Side-chain preferences of a minibinder against a bacterial protein-tyrosine-phosphatase

A surface that mixes helices with loops poses an awkward chemical problem. This site on a protein-tyrosine-phosphatase from a Rhodospirillaceae bacterium placed greasy side chains close to histidines, charged groups and exposed backbone. A binder had to cover the nonpolar parts while compensating any polar group that it shielded from water.

The target sequence was: MIKILFVCTGNICRSPTAHGILRDRLIKTGLATRAVADSAATHAYHVGEPPDKRSIATAKKHGIDISDLRARQVAPADFAEANVIAAMEDKHHRHLLGLCPPGLEGRIRPLMSFVPGSARLNVPDPYSGDDSFDQVFAMITAGVDGLLDHLRQTLLTDAG

The starting binder, 64 residues long, was: MKKKWIEVSVQGPFDPDDDDPEFPVIGPNGSVLILKPSSKKAQKALREKLHKNRGKKIRVLVEV

This is the structural model for those sequences.
Amino acid sequence: MIKILFVCTGNICRSPTAHGILRDRLIKTGLATRAVADSAATHAYHVGEPPDKRSIATAKKHGIDISDLRARQVAPADFAEANVIAAMEDKHHRHLLGLCPPGLEGRIRPLMSFVPGSARLNVPDPYSGDDSFDQVFAMITAGVDGLLDHLRQTLLTDAG
Amino acid sequence: MKKKWIEVSVQGPFDPDDDDPEFPVIGPNGSVLILKPSSKKAQKALREKLHKNRGKKIRVLVEV
């Protein structure tokens, strides 16, 4: 079972959105027995909370239900268990490196590094930033679809 | 304000030229702790200490 972990600051806006999109993609492509999506926060601000209502509403417009997800903080076991740890921003990437056991650093990747030719590696925070939830959703979708293509080419060679 | 020494495990690299005020470490019982020294002088000192001690356990003084 291949495990994909999406990480942002609070696990209520960006990472649960990515989590829900990948979960939906895995079901629709018949890969849910081969890969699983998860998400977590760098900080404990929102542990136990559902995603932000605006993230839930935005995902719902695209047929994605994330209302069942609950925020959790990244734990040490995540680094050994997750095959790919997708960071939303540079600050999440640096934070994860600080917790990462030696030898596992290559598992930590910017989400947008999976988008060929992308000039932007940071997914903006719609919670406190100026970017709209729709713009952030579209950017995350591109990143998740790029990640899934990578999985098919490298880790899911027989899934079709 | 109470202060106490805690043991932390230093996992990842800490770049001595970074100015990030937050320092994620592994605390007692495997918990994630985020150290936040209040001054830039203390931040620089902690960053250097963590950089030098990657892969080791060290003691740090924290406010409770």

All structures and binding outcomes were computational estimates, and none was measured. A script chose the swaps, which were always in the binder. Each variant was built from and compared with the parent sequence, meaning the best design up to that point.

1. The first variant combined P13→R, F14→H and I34→F. The loop residues P13 and F14 had only grazed the target's L97 and G98, respectively, while the strand residue I34 lay against its H43 and H95. Within the binder, these changes greatly increased predicted affinity, and the variant became the parent sequence. R13 rested on L97 and made a backbone-to-backbone hydrogen bond with it, H14 bonded to the backbone of G98, and F34 extended its coverage to the target's T42. Elsewhere, the binder's Q11 and D20 gained hydrogen bonds to the target's L99 backbone and H95, respectively. Replacing proline supplied a backbone NH, and an aromatic ring plausibly suited the histidines, but no swap could be credited alone.

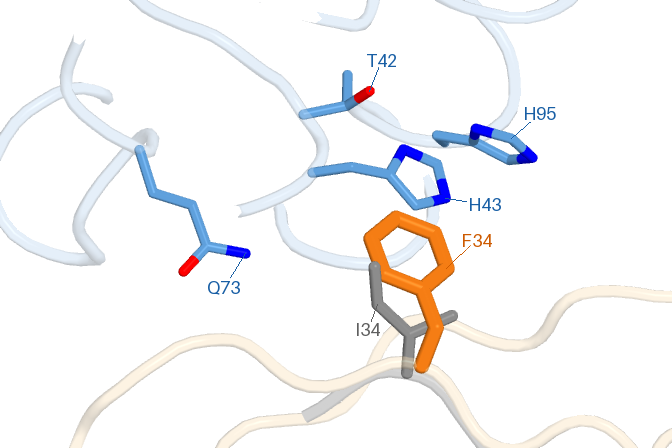
I34→F is shown with target T42, H43, Q73 and H95, with the old side chain gray, the new one orange and the target's residues blue. Only one of the repeated predictions is pictured each time, with dashes for its possible hydrogen bonds; only those that persist from model to model count as bonds in the text.

2. Q11→T was paired with F23→L. Q11 had bonded to the backbone of the target's L99 and leaned on L99 and P101, whereas F23, in a strand, had no steady target contact. The variant gave a predicted affinity gain and became the parent sequence. T11 kept the hydrogen bond but shed the packing, and L23 stayed off the target, so these contacts did not explain the gain. In the model of this new parent sequence, R13 also formed a salt bridge with the target's E105, and H14 rested on G98 without its hydrogen bond.

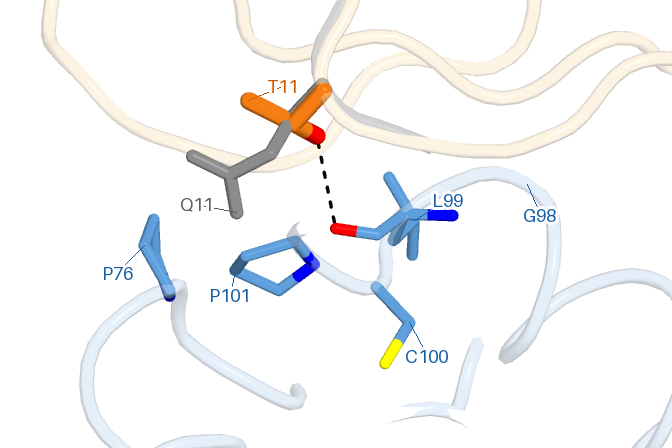
Q11→T is shown with target P76, G98, L99, C100 and P101.

3. S31→T and I58→V altered strand residues that had no lasting contact with the target. Compared with the parent sequence, the pair was predicted to roughly preserve affinity, and it was not adopted. Neither new residue engaged the target, and threonine and valine both suit strands, which probably made the swaps easy to accommodate.

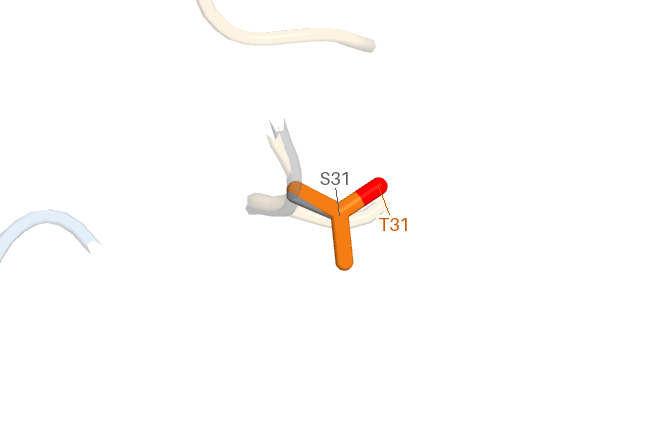
S31→T is shown, with no target residue close enough to be drawn.

4. S31→T and I58→V were next joined by R59→K, at another strand position away from the interface. In predicted binding, the variant was essentially unchanged, and the parent sequence stood. The new residues all remained clear of the target, and lysine retained the positive charge.

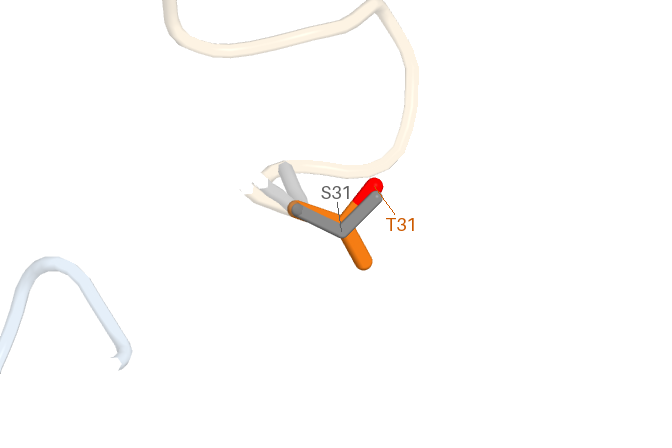
S31→T is shown in this variant, with no target residue near enough to appear.

5. G12→K, R13→H and D20→S all fell in binder loops. G12 and R13 had made backbone hydrogen bonds with the target's G98 and L97, respectively. R13 had also paired with the target's E105, while D20 had paired with its R94 and bonded to its H95. With these swaps, the predicted interaction was severely undermined, and the variant was discarded. No reliable bound arrangement emerged. Crowding at position 12 or removal of the salt-bridging groups could have been responsible.

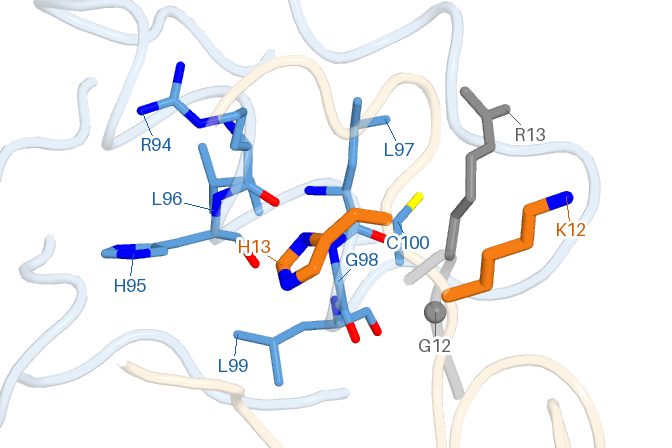
R13→H and G12→K are shown near target R94, H95, L97, G98 and L99, with the variant laid onto the earlier design's pose.

6. D20→N was combined with V32→N. D20 had engaged the target's R94 and H95, and the strand residue V32 had nestled against its Q73 and L99. Together the changes sharply decreased predicted affinity and were rejected. N20 only brushed its former partners. N32 kept its neighbours and added a hydrogen bond to the target's V74 backbone, while the binder's I26 lost contact with the target's P76. The new bond apparently could not offset losing a charge and placing a polar amide beside leucine.

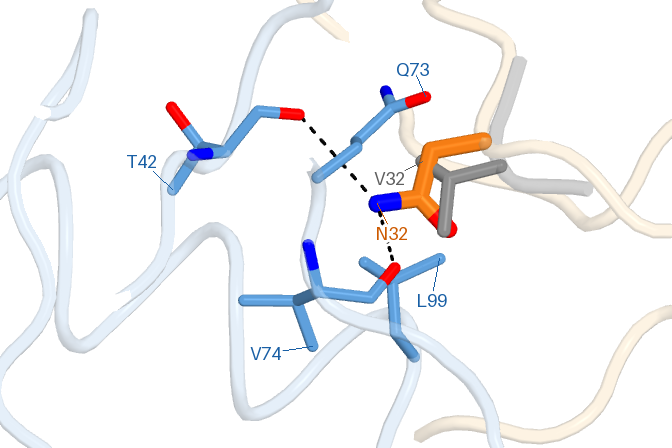
V32→N is shown with target T42, Q73, V74 and L99.

7. V25→L accompanied R54→K. The strand residue V25 had scarcely reached the target's L99. R54, in a loop, had bonded to the target's C100 backbone, lain against P102 and formed a salt bridge with E105. The result was a large predicted affinity loss, and the parent sequence was retained. L25 remained peripheral, while K54 kept only a faint contact with E105. Lysine lacks the flat guanidinium group that lets arginine serve several partners at once, making this the likelier cause.

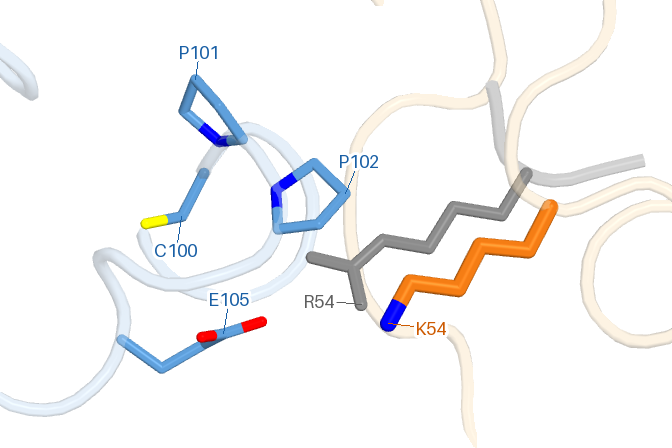
R54→K is shown with target C100, P101, P102 and E105.

8. S31→T and R59→K were tested without the swap at position 58, and neither original residue had held the target. Relative to the parent sequence, they were expected to leave affinity about the same and were not carried forward. T31 and K59 likewise made no steady contact, consistent with tolerance of conservative swaps outside the interface.

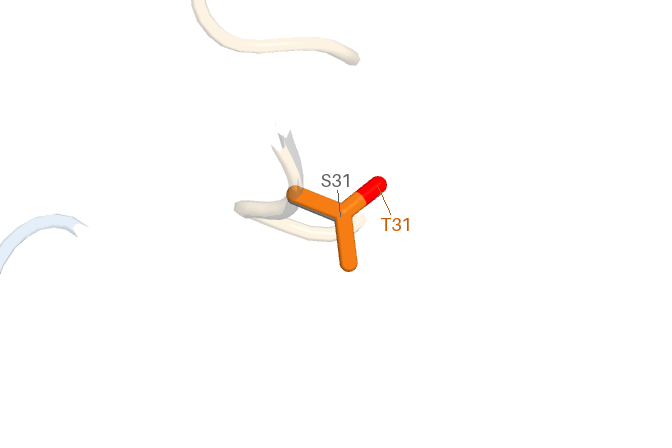
S31→T is shown without target residues, as none lies close enough.

9. The next variant carried T11→F, R13→K and F34→I. On the target, T11 had bonded to the L99 backbone, R13 had held L97 and E105, and F34 had covered T42, H43 and H95. Its modelled binding was heavily impaired, and it was dropped. F11 skimmed the surface without the hydrogen bond, K13 kept the backbone bond but not the salt bridge, and I34 no longer reached T42. The binder's D20 also lost its polar links to the target's R94 and H95, so the damage may have been cumulative.

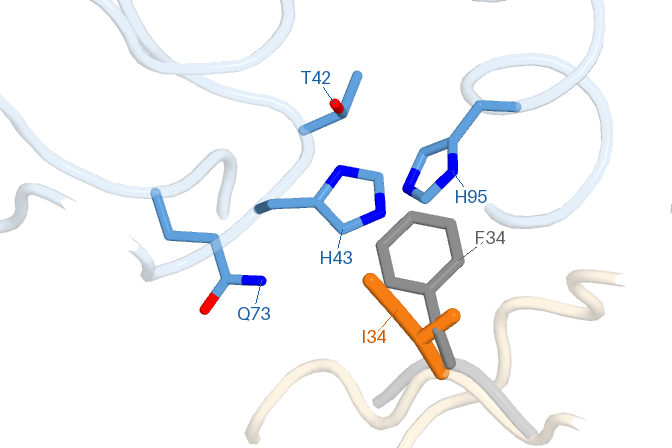
F34→I is shown with target T42, H43, Q73 and H95.

10. R13→K and R54→W replaced the arginines that shared the target's E105, with R13 also holding L97 and R54 holding C100 and P102. Owing to these swaps, the computed interaction was greatly weakened, and the parent sequence remained. K13 kept the L97 backbone bond and W54 lay against P102, but neither paired with E105, and the C100 bond vanished. Aromatic packing seemed a poor substitute for that polar network.

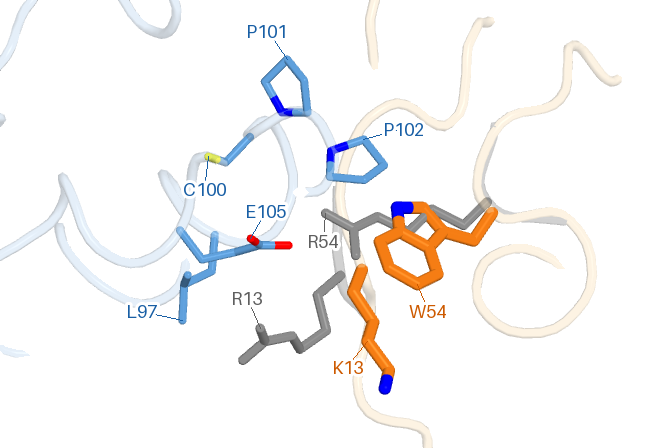
R54→W and R13→K are shown with target L97, C100, P101, P102 and E105.

11. G12→L and R13→Y changed the adjacent residues that had bonded to the target's backbone at G98 and L97, with R13 also reaching E105. The changes markedly lowered predicted affinity and were not kept. The binder could not be placed with confidence. Leucine may have obstructed the close approach of the backbones, and tyrosine offered no positive charge for E105.

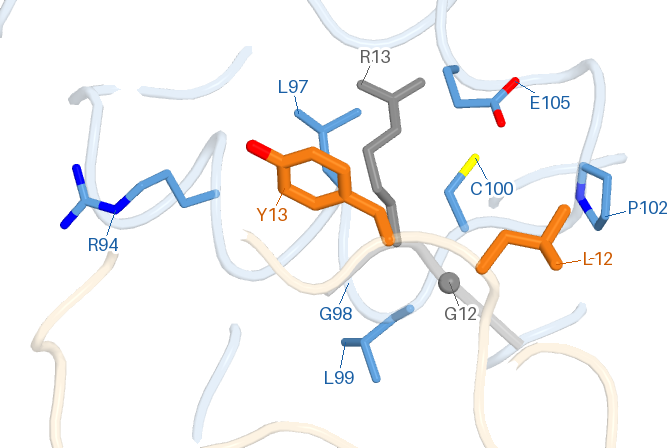
G12→L and R13→Y are shown with target R94, L97, G98, L99 and E105.

12. D20→I was paired with I26→A. D20 had made polar contacts with the target's R94 and H95, and I26, in a strand, had rested on its P76. A large loss of affinity was predicted, and the variant was set aside. I20 lay against the target's K91, R94 and H95 without bonding to them, while A26 left P76 and merely grazed L99. The binder's D19 took up a salt bridge with R94, but this apparently could not replace the lost hydrogen bond and nonpolar contact.

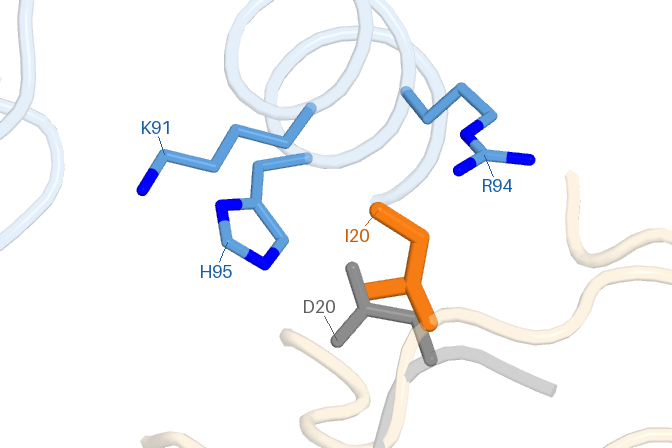
D20→I is shown with target K91, R94 and H95.

13. G12→H came with E22→R. G12 had bonded to the target's G98 backbone, and the loop residue E22 had lain against and hydrogen-bonded to its H43. Compared with the parent sequence, the pair was predicted to reduce affinity drastically and was rejected. The complex had no dependable geometry. A side chain at position 12 was again suspect, although reversing the charge beside H43 could also have contributed.

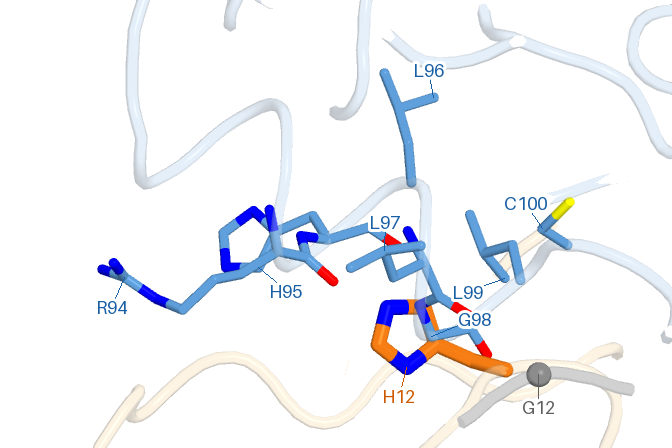
G12→H is shown near target H95, L97, G98 and L99, with the variant laid onto the earlier design's pose.

14. R13→V and V32→W replaced an arginine that had held the target's L97 and E105 and a valine seated against its Q73 and L99. In predicted binding, the variant was much poorer, and the parent sequence stood. No trustworthy placement was found. Valine could not supply the salt bridge, and tryptophan may have been too large for position 32.

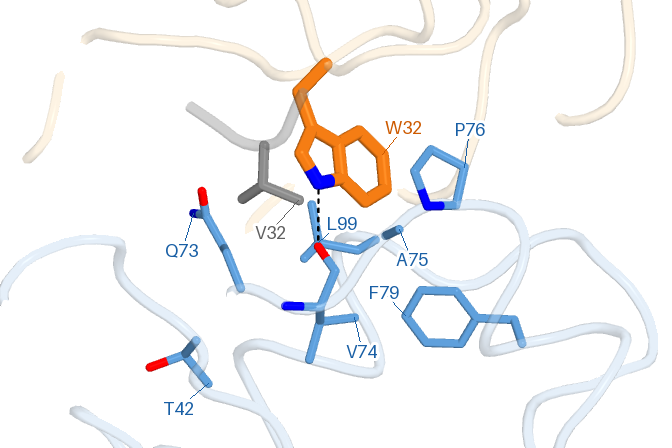
V32→W is shown with target T42, Q73, V74, P76 and L99.

15. D18→W and E22→L each exchanged a loop acid for a hydrophobic residue. D18 had only brushed the target's R94, whereas E22 had bonded to its H43. With these swaps, the predicted interaction was weakened, though not drastically, and neither was retained. W18 settled against the target's R94 and L97, and L22 contacted H95 instead of H43. The binder's I26 also came away from the target's P76. The added nonpolar contact seemingly did not repay these losses.

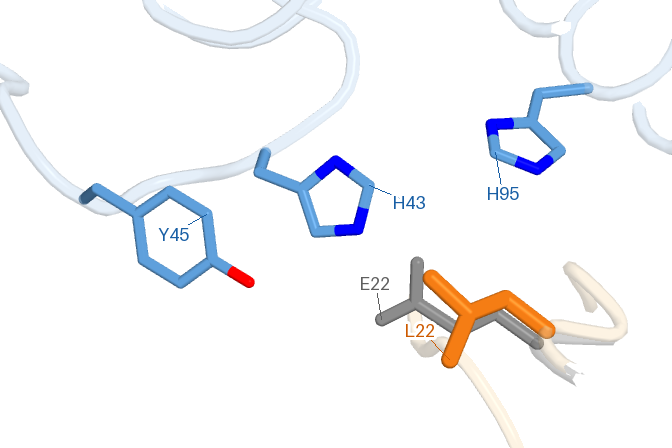
E22→L is shown with target H43, Y45 and H95.

16. T11→Q, R13→K and H14→Y altered one loop. On the target, T11 had bonded to L99, R13 had held L97 and E105, and H14 had rested on G98. The changes greatly decreased predicted affinity and were discarded. Q11 kept the L99 bond and reached the target's P101, and Y14 added a hydrogen bond to the G98 backbone. However, K13 touched E105 without a salt bridge, and the binder's R54 lost its bond to the target's C100. Disruption of the network around E105 probably outweighed the additions.

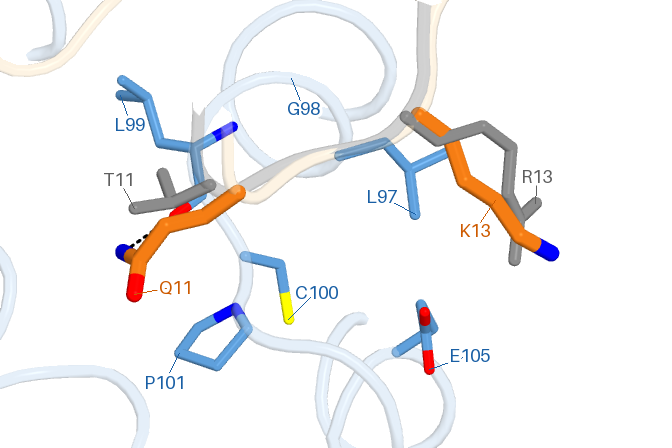
T11→Q and R13→K are shown with target L97, G98, L99, P101 and E105.

17. G12→V, D20→W and V32→Y enlarged residues that had contacted, respectively, the target's G98, its R94 and H95, and its Q73 and L99. The variant showed a large predicted affinity loss and was not adopted. Its position on the target was uncertain, so added bulk and the missing carboxylate remained plausible but inseparable explanations.

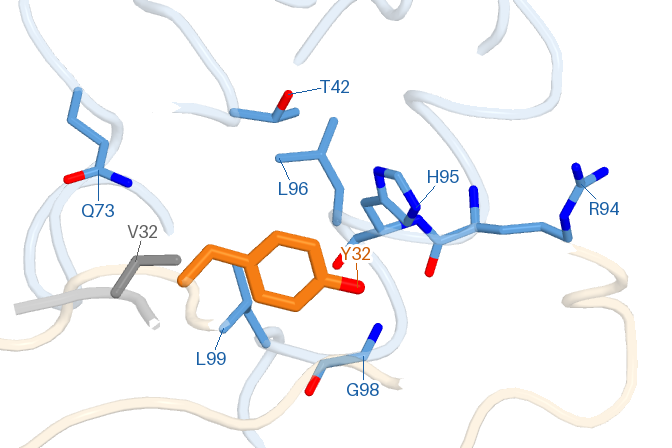
V32→Y is shown near target T42, Q73, H95 and L99, with the variant laid onto the earlier design's pose.

The best design overall was variant 2, which carried Q11→T, P13→R, F14→H, F23→L and I34→F. Its interface was modelled with confidence, and it was predicted to bind far better than the starting design.

Its sequence was: MKKKWIEVSVTGRHDPDDDDPELPVIGPNGSVLFLKPSSKKAQKALREKLHKNRGKKIRVLVEV

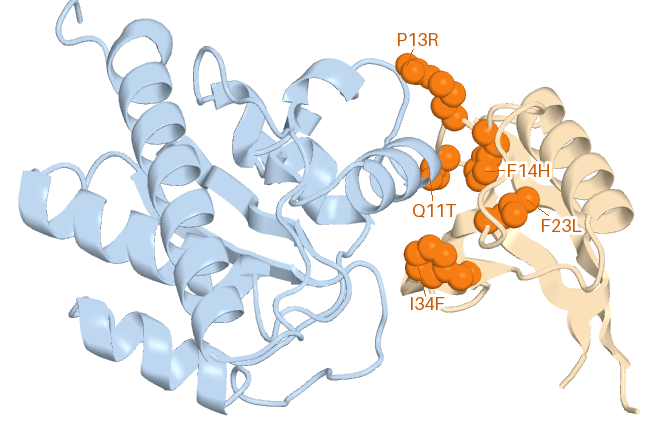
The final complex is shown with the target pale blue, the binder pale orange and the side chains that differ from the start as orange spheres.

Because swaps were always combined, the preferences of individual positions remained inferences. The predictions favored a binder loop at positions 11 to 14 that followed the target's backbone from L97 to L99, with threonine at 11, glycine at 12 and histidine at 14. They favored arginine at both 13 and 54 to engage the target's E105, aspartate at 20 for its R94 and H95, and glutamate at 22 for its H43. Nonpolar coverage came from the binder's P24 over H95, G98 and L99, I26 over P76, the compact V32 over Q73 and L99, and the aromatic F34 over T42, H43 and H95.

The predictions disfavored variants that added a side chain at position 12, put lysine in place of either arginine, removed the acid at 20 or 22, shortened I26, or made position 32 polar or bulky. Conservative swaps at 31, 58 and 59 made little predicted difference. Overall, the models favored close backbone pairing flanked by matched charges and fitted nonpolar side chains.